Target, the bacterial ribonuclease VapC: MKYMDASALVPLIVAEPGSRLAQAWLLEDDHVVTWAWTRTEITSAIERRAREGALTRRQRRTVLDRLRSFAAGWDEVIDVLSVRARANAVLARHPLRAADAGQLGAALLVNEQLSDPLVFLCLDQRLSDAAEREGLGVADTGD

Starting minibinder, 65 residues: MSEDEFFNEKFGHFVQRGGYHRFFREVVEFEQVLERLKEAGLITQEEFEILSAEFVKEIYEIYFR

Modelled complex:
Amino acid sequence: MKYMDASALVPLIVAEPGSRLAQAWLLEDDHVVTWAWTRTEITSAIERRAREGALTRRQRRTVLDRLRSFAAGWDEVIDVLSVRARANAVLARHPLRAADAGQLGAALLVNEQLSDPLVFLCLDQRLSDAAEREGLGVADTGD
Amino acid sequence: MSEDEFFNEKFGHFVQRGGYHRFFREVVEFEQVLERLKEAGLITQEEFEILSAEFVKEIYEIYFR
């Protein structure tokens, strides 16, 4: 079981740089947990690319259908108030965007029920560093 | 395996379960085959996208309806 942030999932859904790394993570352990809001973050990323002309109308439809299919396969943290409490706490300790704090808060809520550190996967080094400082496992960044 | 039972016992009150975790592995494995065919010049990027989308639909219909 691993937590995947929106940044780790976007490359799987919108074939982008980082797809090979995210694919490797998924093949190592295909039990994905994320946050209910993650789907909204990925939708935002898709719609932004479409508005900027990076996706045709047909490509946009295909990618949104792909998101629907992938979201049906992952597990989602849905306790918004418990996530919010943890997100607020990590914002006091780390310079994070609100959305990133929400991802980390969701992962920390799951991690509280585990004996070993939950692995937190993302493509943002600042978020990965914060996750590690909070006691989560992280991917090896080659340093 | 009773991994699902363990998960529901520990997390069921704040996590909503997805339908099929192996879905991701099956899609990724198939698409990695398609990527090798594309790199070898046997299919185009457009053919990759069509075949990938059709496979995802087929797996989805099998497991999620």

The binder's first helix and following loop put F11 and F14 against target V110 and Q113, and the loop pairs its backbone with target W74, E76 and I78. Helix 2 covers a hydrophobic patch around target L26, L27 and F70, with helix 3 alongside. All structures and outcomes here are computed; nothing is measured. Each variant modifies the template, the best binder so far.

The first variant has Q to K at position 16, which touches target E76 and I78, and F to Y at position 24, in the hydrophobic patch. Given these, the binder is predicted to bind about the same. K16 keeps the old contacts, while Y24 hydrogen-bonds to the backbone of target F70 and W74, apparently without net benefit.

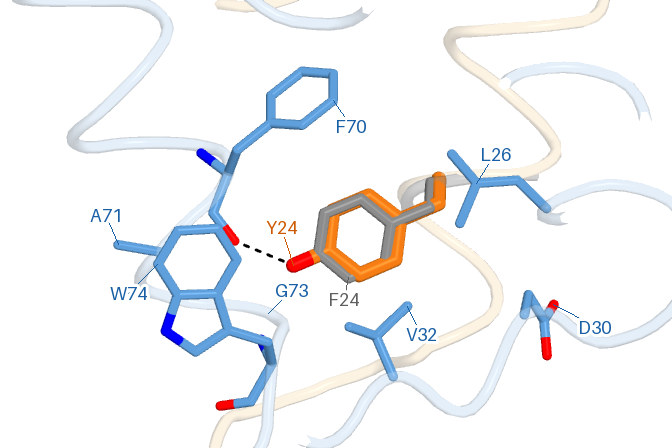
F to Y at position 24 near target F70 and W74, with the old side chain gray, the new orange and target residues blue. The close-ups each come from a single predicted structure, whose polar contacts are dashed; the text goes by what most predictions agree on, which may be fewer bonds.

Next come F to W at position 7, against target H31, and Q to Y at position 16, against target I78. In this model, binding appears no better or worse. W7 also reaches target M1 and D75, but binder G19 loses its backbone bond to target A72, perhaps offsetting that.

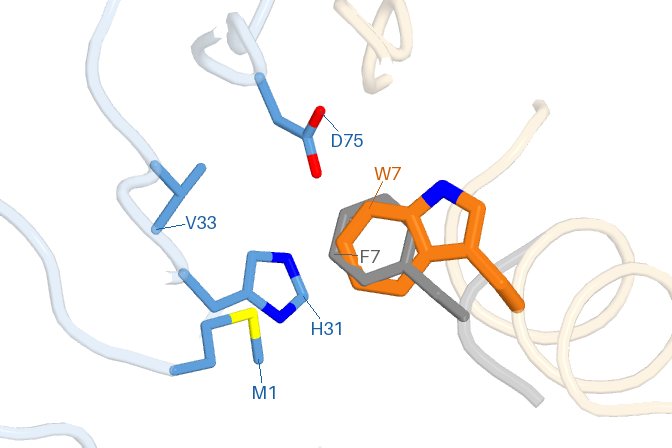
F to W at position 7, with target M1, H31 and D75.

Y to G at position 20 removes a loop side chain that only grazes target A72 and G73. The predicted grip improves, and this becomes the template. Binder H21 now contacts target D30. Glycine's backbone freedom may ease the turn into helix 2.

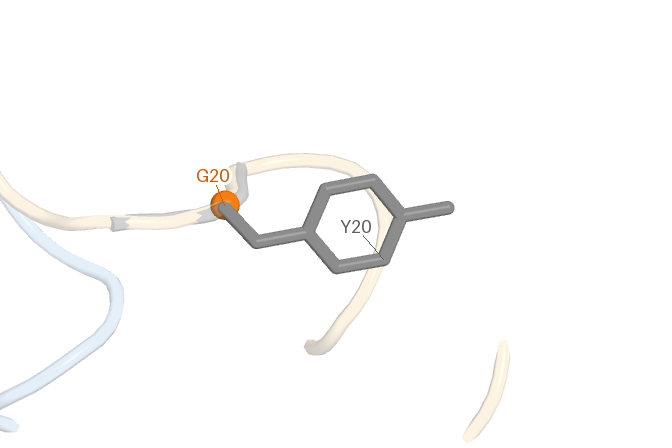
Y to G at position 20, with no target residue close enough to draw.

Now take F to M at position 7, F to Y at 24, V to D at 27 and A to M at 53. F7 touches target H31, F24 and V27 share target F70, and A53 skims target T62. Predicted affinity falls sharply, with no reliable binding arrangement. A carboxylate against target F70 is a plausible cause, though not isolated.

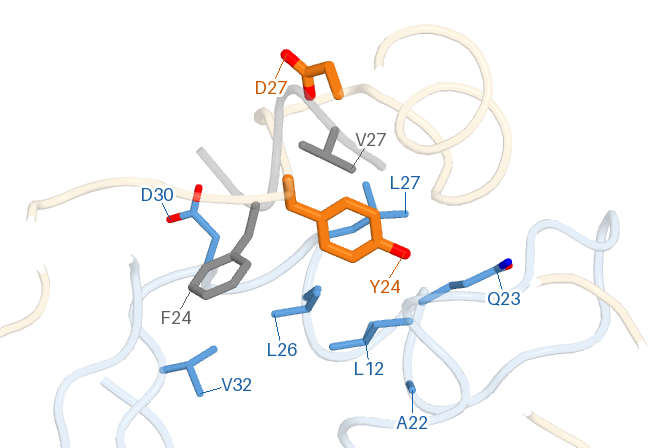
F to Y at position 24 and V to D at 27, with target L12, L26 and L27.

Q to I at position 16, beside target I78, accompanies R to E at position 25, where arginine contacts target L27 and salt-bridges to target D30. The model suggests lower affinity. I16 keeps the old contacts, whereas E25 puts negative charge beside target D30, making repulsion the likelier explanation.

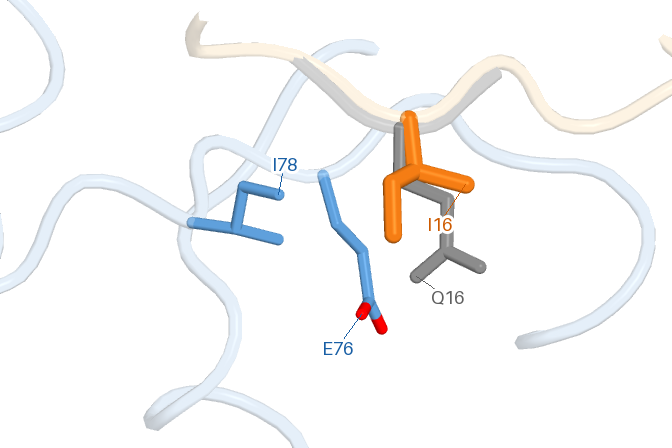
Q to I at position 16, with target E76 and I78.

Another variant combines R to N at position 17, G to L at 19, F to V at 23 and V to D at 27. The first two sites contact target D75 and A72, the others target F70. It is expected to bind much worse, and no dependable complex emerges. Losing hydrophobic cover on target F70 may contribute, as may crowding the loop.

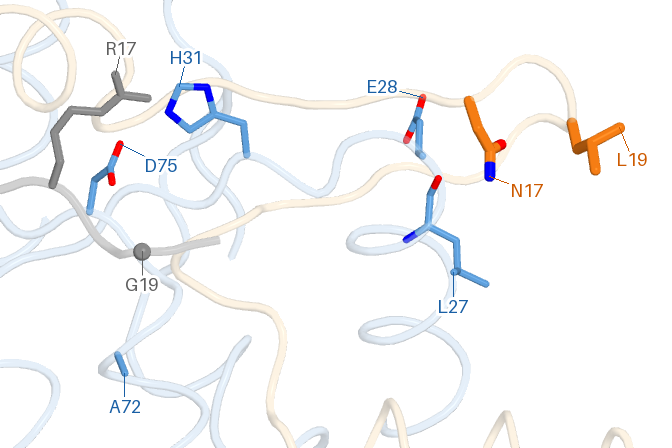
G to L at position 19 and R to N at 17, overlaid on the template's pose near target A72 and D75.

Consider K to R at position 10, F to V at 14, R to K at 17 and V to Y at 28. The originals respectively brush target Q113, cover target L109, V110 and Q113, meet target D75, and rest on target Q23, L26 and L27. Modelled binding is far weaker. R10 bonds to the backbone of target Q113, but V14 no longer reaches target V110 or Q113, and Y28 loses target L26. Lost packing probably dominates.

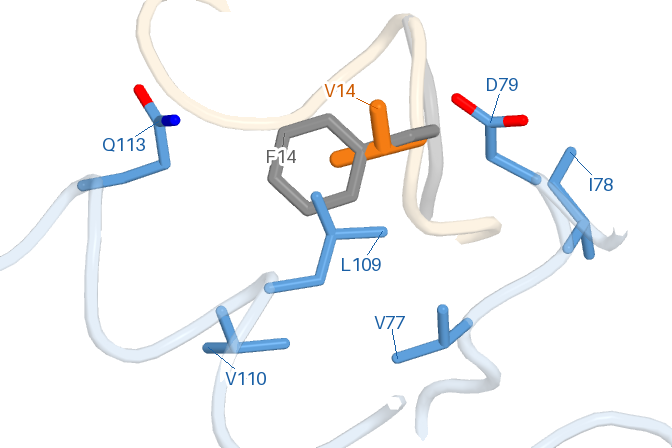
F to V at position 14, with target L109, V110 and Q113.

V to H at position 15, Q to K at 16 and G to V at 18 alter the loop along target W74 to I78, joined by F to Y at 24 in the patch. The predicted grip weakens. The binder shifts: H15 takes over the backbone pairing with target E76, and V18 has no stable contact. Branched valine may fit this loop poorly.

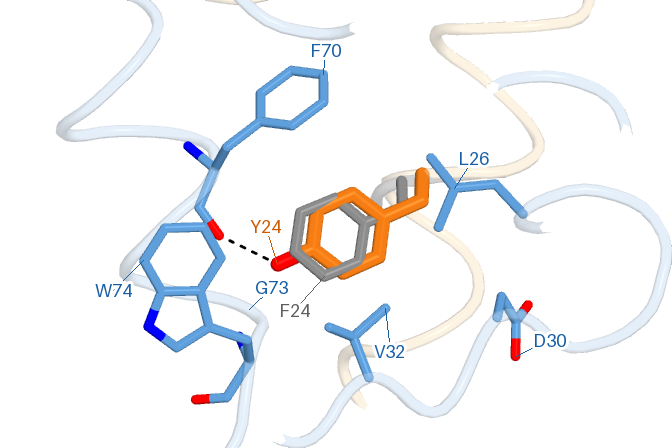
F to Y at position 24, with target L26, V32 and F70.

Next are F to W at positions 7 and 14, Q to Y at 32 and Y to L at 60, whose partners include target H31, V110, Q23 and S69 respectively. Computed affinity drops steeply, and the binder's placement is uncertain. Since W7 is tolerated in an earlier variant, the other substitutions are likelier causes.

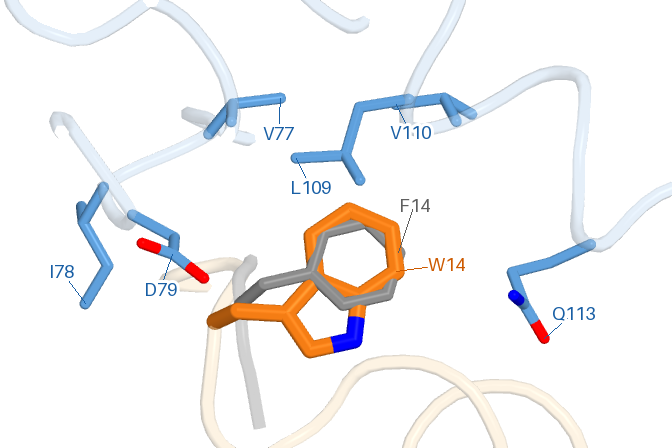
F to W at position 14, with target I78, L109 and V110.

F to V at position 11 and F to Y at 14 change the rings on target V110. With them come F to R at 24, in the patch, and E to K at 39, which grazes target R20. The model suggests far lower affinity and finds no convincing complex. Shrinking one hydrophobic anchor and charging another could explain it.

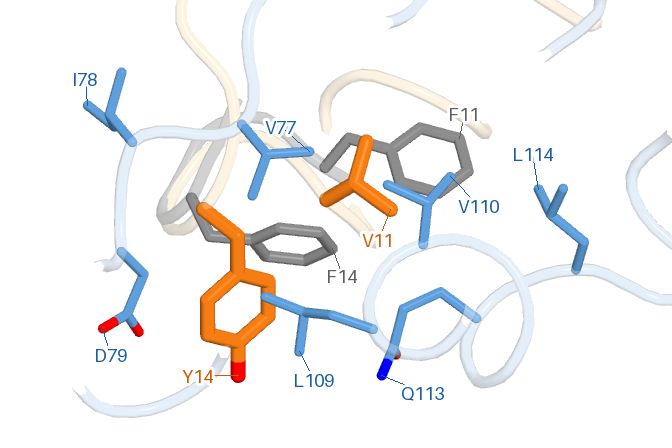
F to Y at position 14 and F to V at 11, with target V110, Q113 and L114.

Q to R at position 16, by target E76 and I78, comes with V to I at position 28, on target Q23, L26 and L27. This binder is predicted to bind better, and both substitutions enter the template. R16 keeps the backbone pairing and adds a salt bridge to target E76 and a hydrogen bond to the backbone of target A71, which lysine here does not make. I28 keeps valine's partners. Arginine's reach seems useful, though either substitution could contribute.

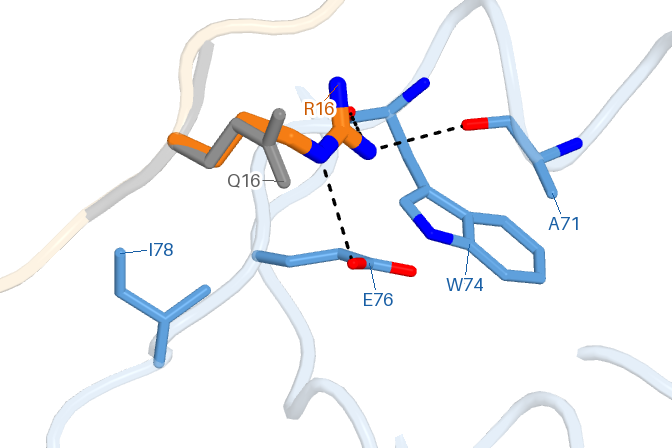
Q to R at position 16, with target A71 and E76.

G to K at position 18 adds a side chain where the backbone bonds to target W74 and D75. In this model, binding appears worse. K18 reaches target A71 and E76 but loses the backbone pairing with target W74, while binder R16 loses its bond to target A71. Lysine seems to compete with R16 and disturb the loop.

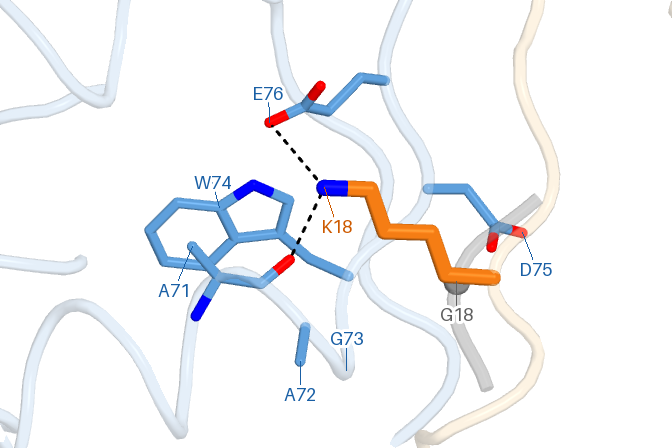
G to K at position 18, with target A71, W74 and E76.

Then come F to L at position 7 (on target M1 and H31), R to M at 16 (bridging to target E76), F to Y at 24 (in the patch) and E to K at 49 (bonded to target Q59). The predicted grip is much weaker. Y24 makes its usual hydrogen bonds, but M16 cannot form the salt bridge, and L7 and K49 hardly reach the target. These losses probably add up.

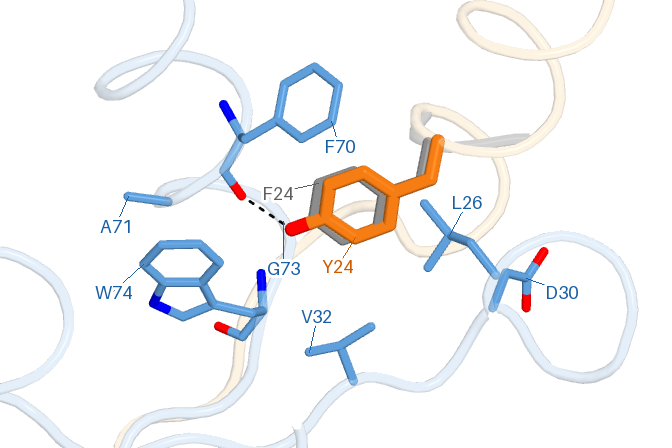
F to Y at position 24, with target F70, G73 and W74.

K to R at position 10 and G to F at 20, both marginal contacts, join R to Q at 16, on target A71 and E76, and Y to F at 60, on target R68, S69 and A72. Expected affinity declines greatly. R10 bonds to target Q113, but Q16 lacks the salt bridge and F60 retains only target S69. Those losses, and giving up glycine's flexibility, may all matter.

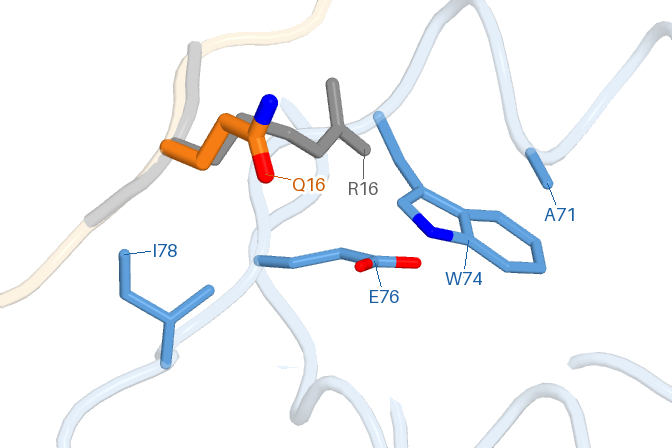
R to Q at position 16, with target A71, E76 and I78.

In helix 2, take R to N at position 22, F to T at 23, V to W at 27 and E to Y at 29. R22 skims target D30, F23 and V27 cover target F70, and E29 meets target L27. The model suggests much lower affinity. W27 adds contact with target L12 and R66, but T23 scarcely reaches target S69 and F70, so added bulk apparently cannot replace the F23 ring.

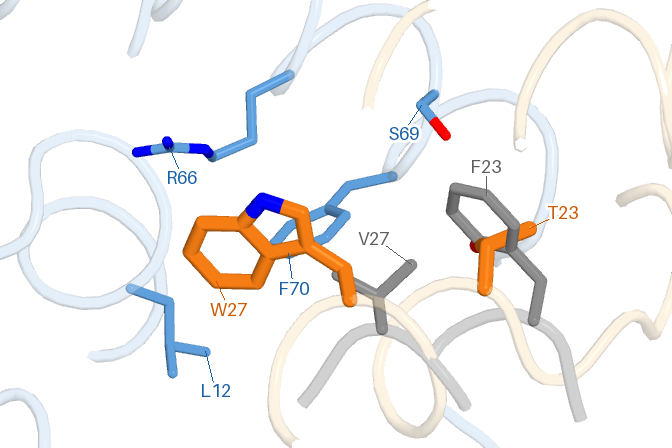
V to W at position 27 and F to T at 23, with target L12, R66, S69 and F70.

R to Y at position 25 replaces the arginine bonded to target D30 and the backbone of target L27. The binder is predicted to bind worse. Y25 lies against both residues without bonding to either, which suggests that packing alone is insufficient here.

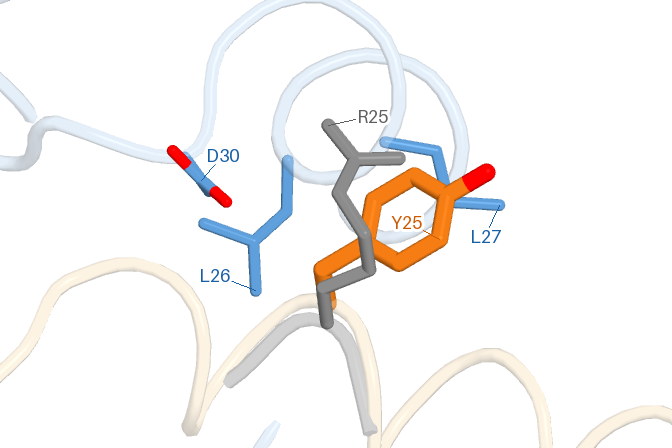
R to Y at position 25, with target L27 and D30.

H to N at position 21, against target D30 and H31, comes with V to E at 33, I to Q at 59 and I to K at 62, all without stable target contacts. Modelled binding improves, making this the template. N21 keeps the same partners and the others stay off the interface, so the contacts do not explain the gain.

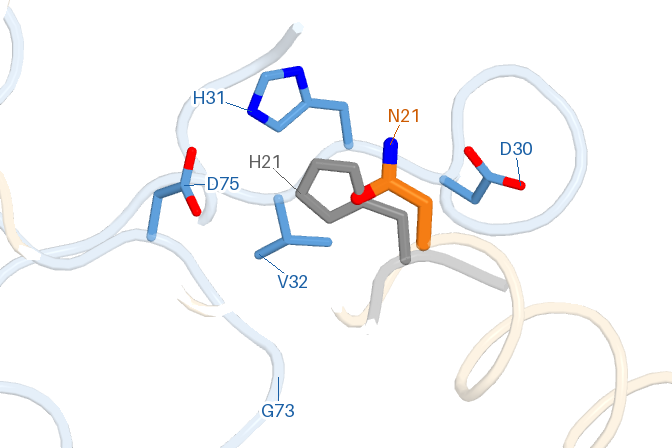
H to N at position 21, with target D30 and H31.

Now combine R to G at position 17, G to Y at 18, R to H at 25 and E to T at 49. R17 and E49 make only glancing contact, G18 bonds to target W74 and D75, and R25 to target L27 and D30. The predicted grip is far worse. Y18 loses the pairing with target W74 and H25 loses the salt bridge. Both probably hurt, given the single substitutions at these sites.

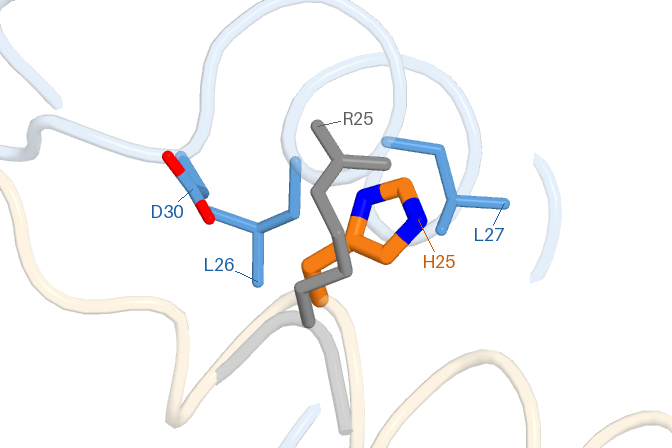
R to H at position 25, with target L26, L27 and D30.

The best design carries R16, G20, N21, I28, E33, Q59 and K62, and is predicted to bind far better than the start: MSEDEFFNEKFGHFVRRGGGNRFFREVIEFEQELERLKEAGLITQEEFEILSAEFVKEQYEKYFR

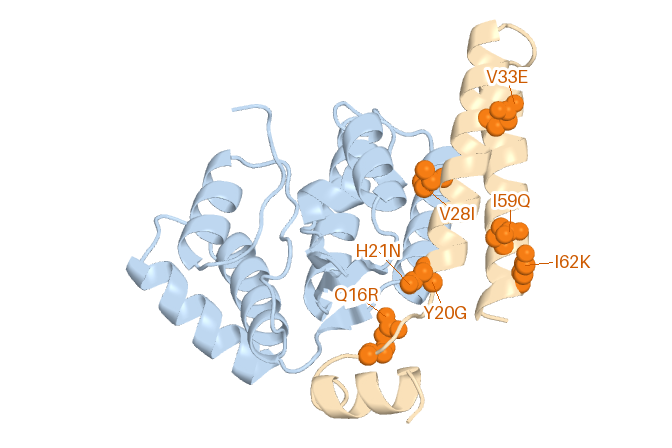
The final complex, with the target pale blue, the binder pale orange and side chains changed from the start as orange spheres.

For this target, the predictions favor two hydrophobic contact areas joined by a backbone-paired loop. Binder F11 and F14 supply aromatic rings around target V110, while binder F23, F24, V27 and I28 cover target L26, L27 and F70. Tyrosine appears tolerable at position 24. Variants that shrink these rings or put charge in the patch fare badly, although each includes other substitutions.

In the binder's loop, the predictions favor glycine at 18 and 20, with arginine at 16 reaching target E76. At 25 they favor arginine, bonding to target D30 and the backbone of target L27. They argue against side chains at 18, acidic or aromatic residues at 25, and extra contacts gained at the expense of the loop's backbone pairing.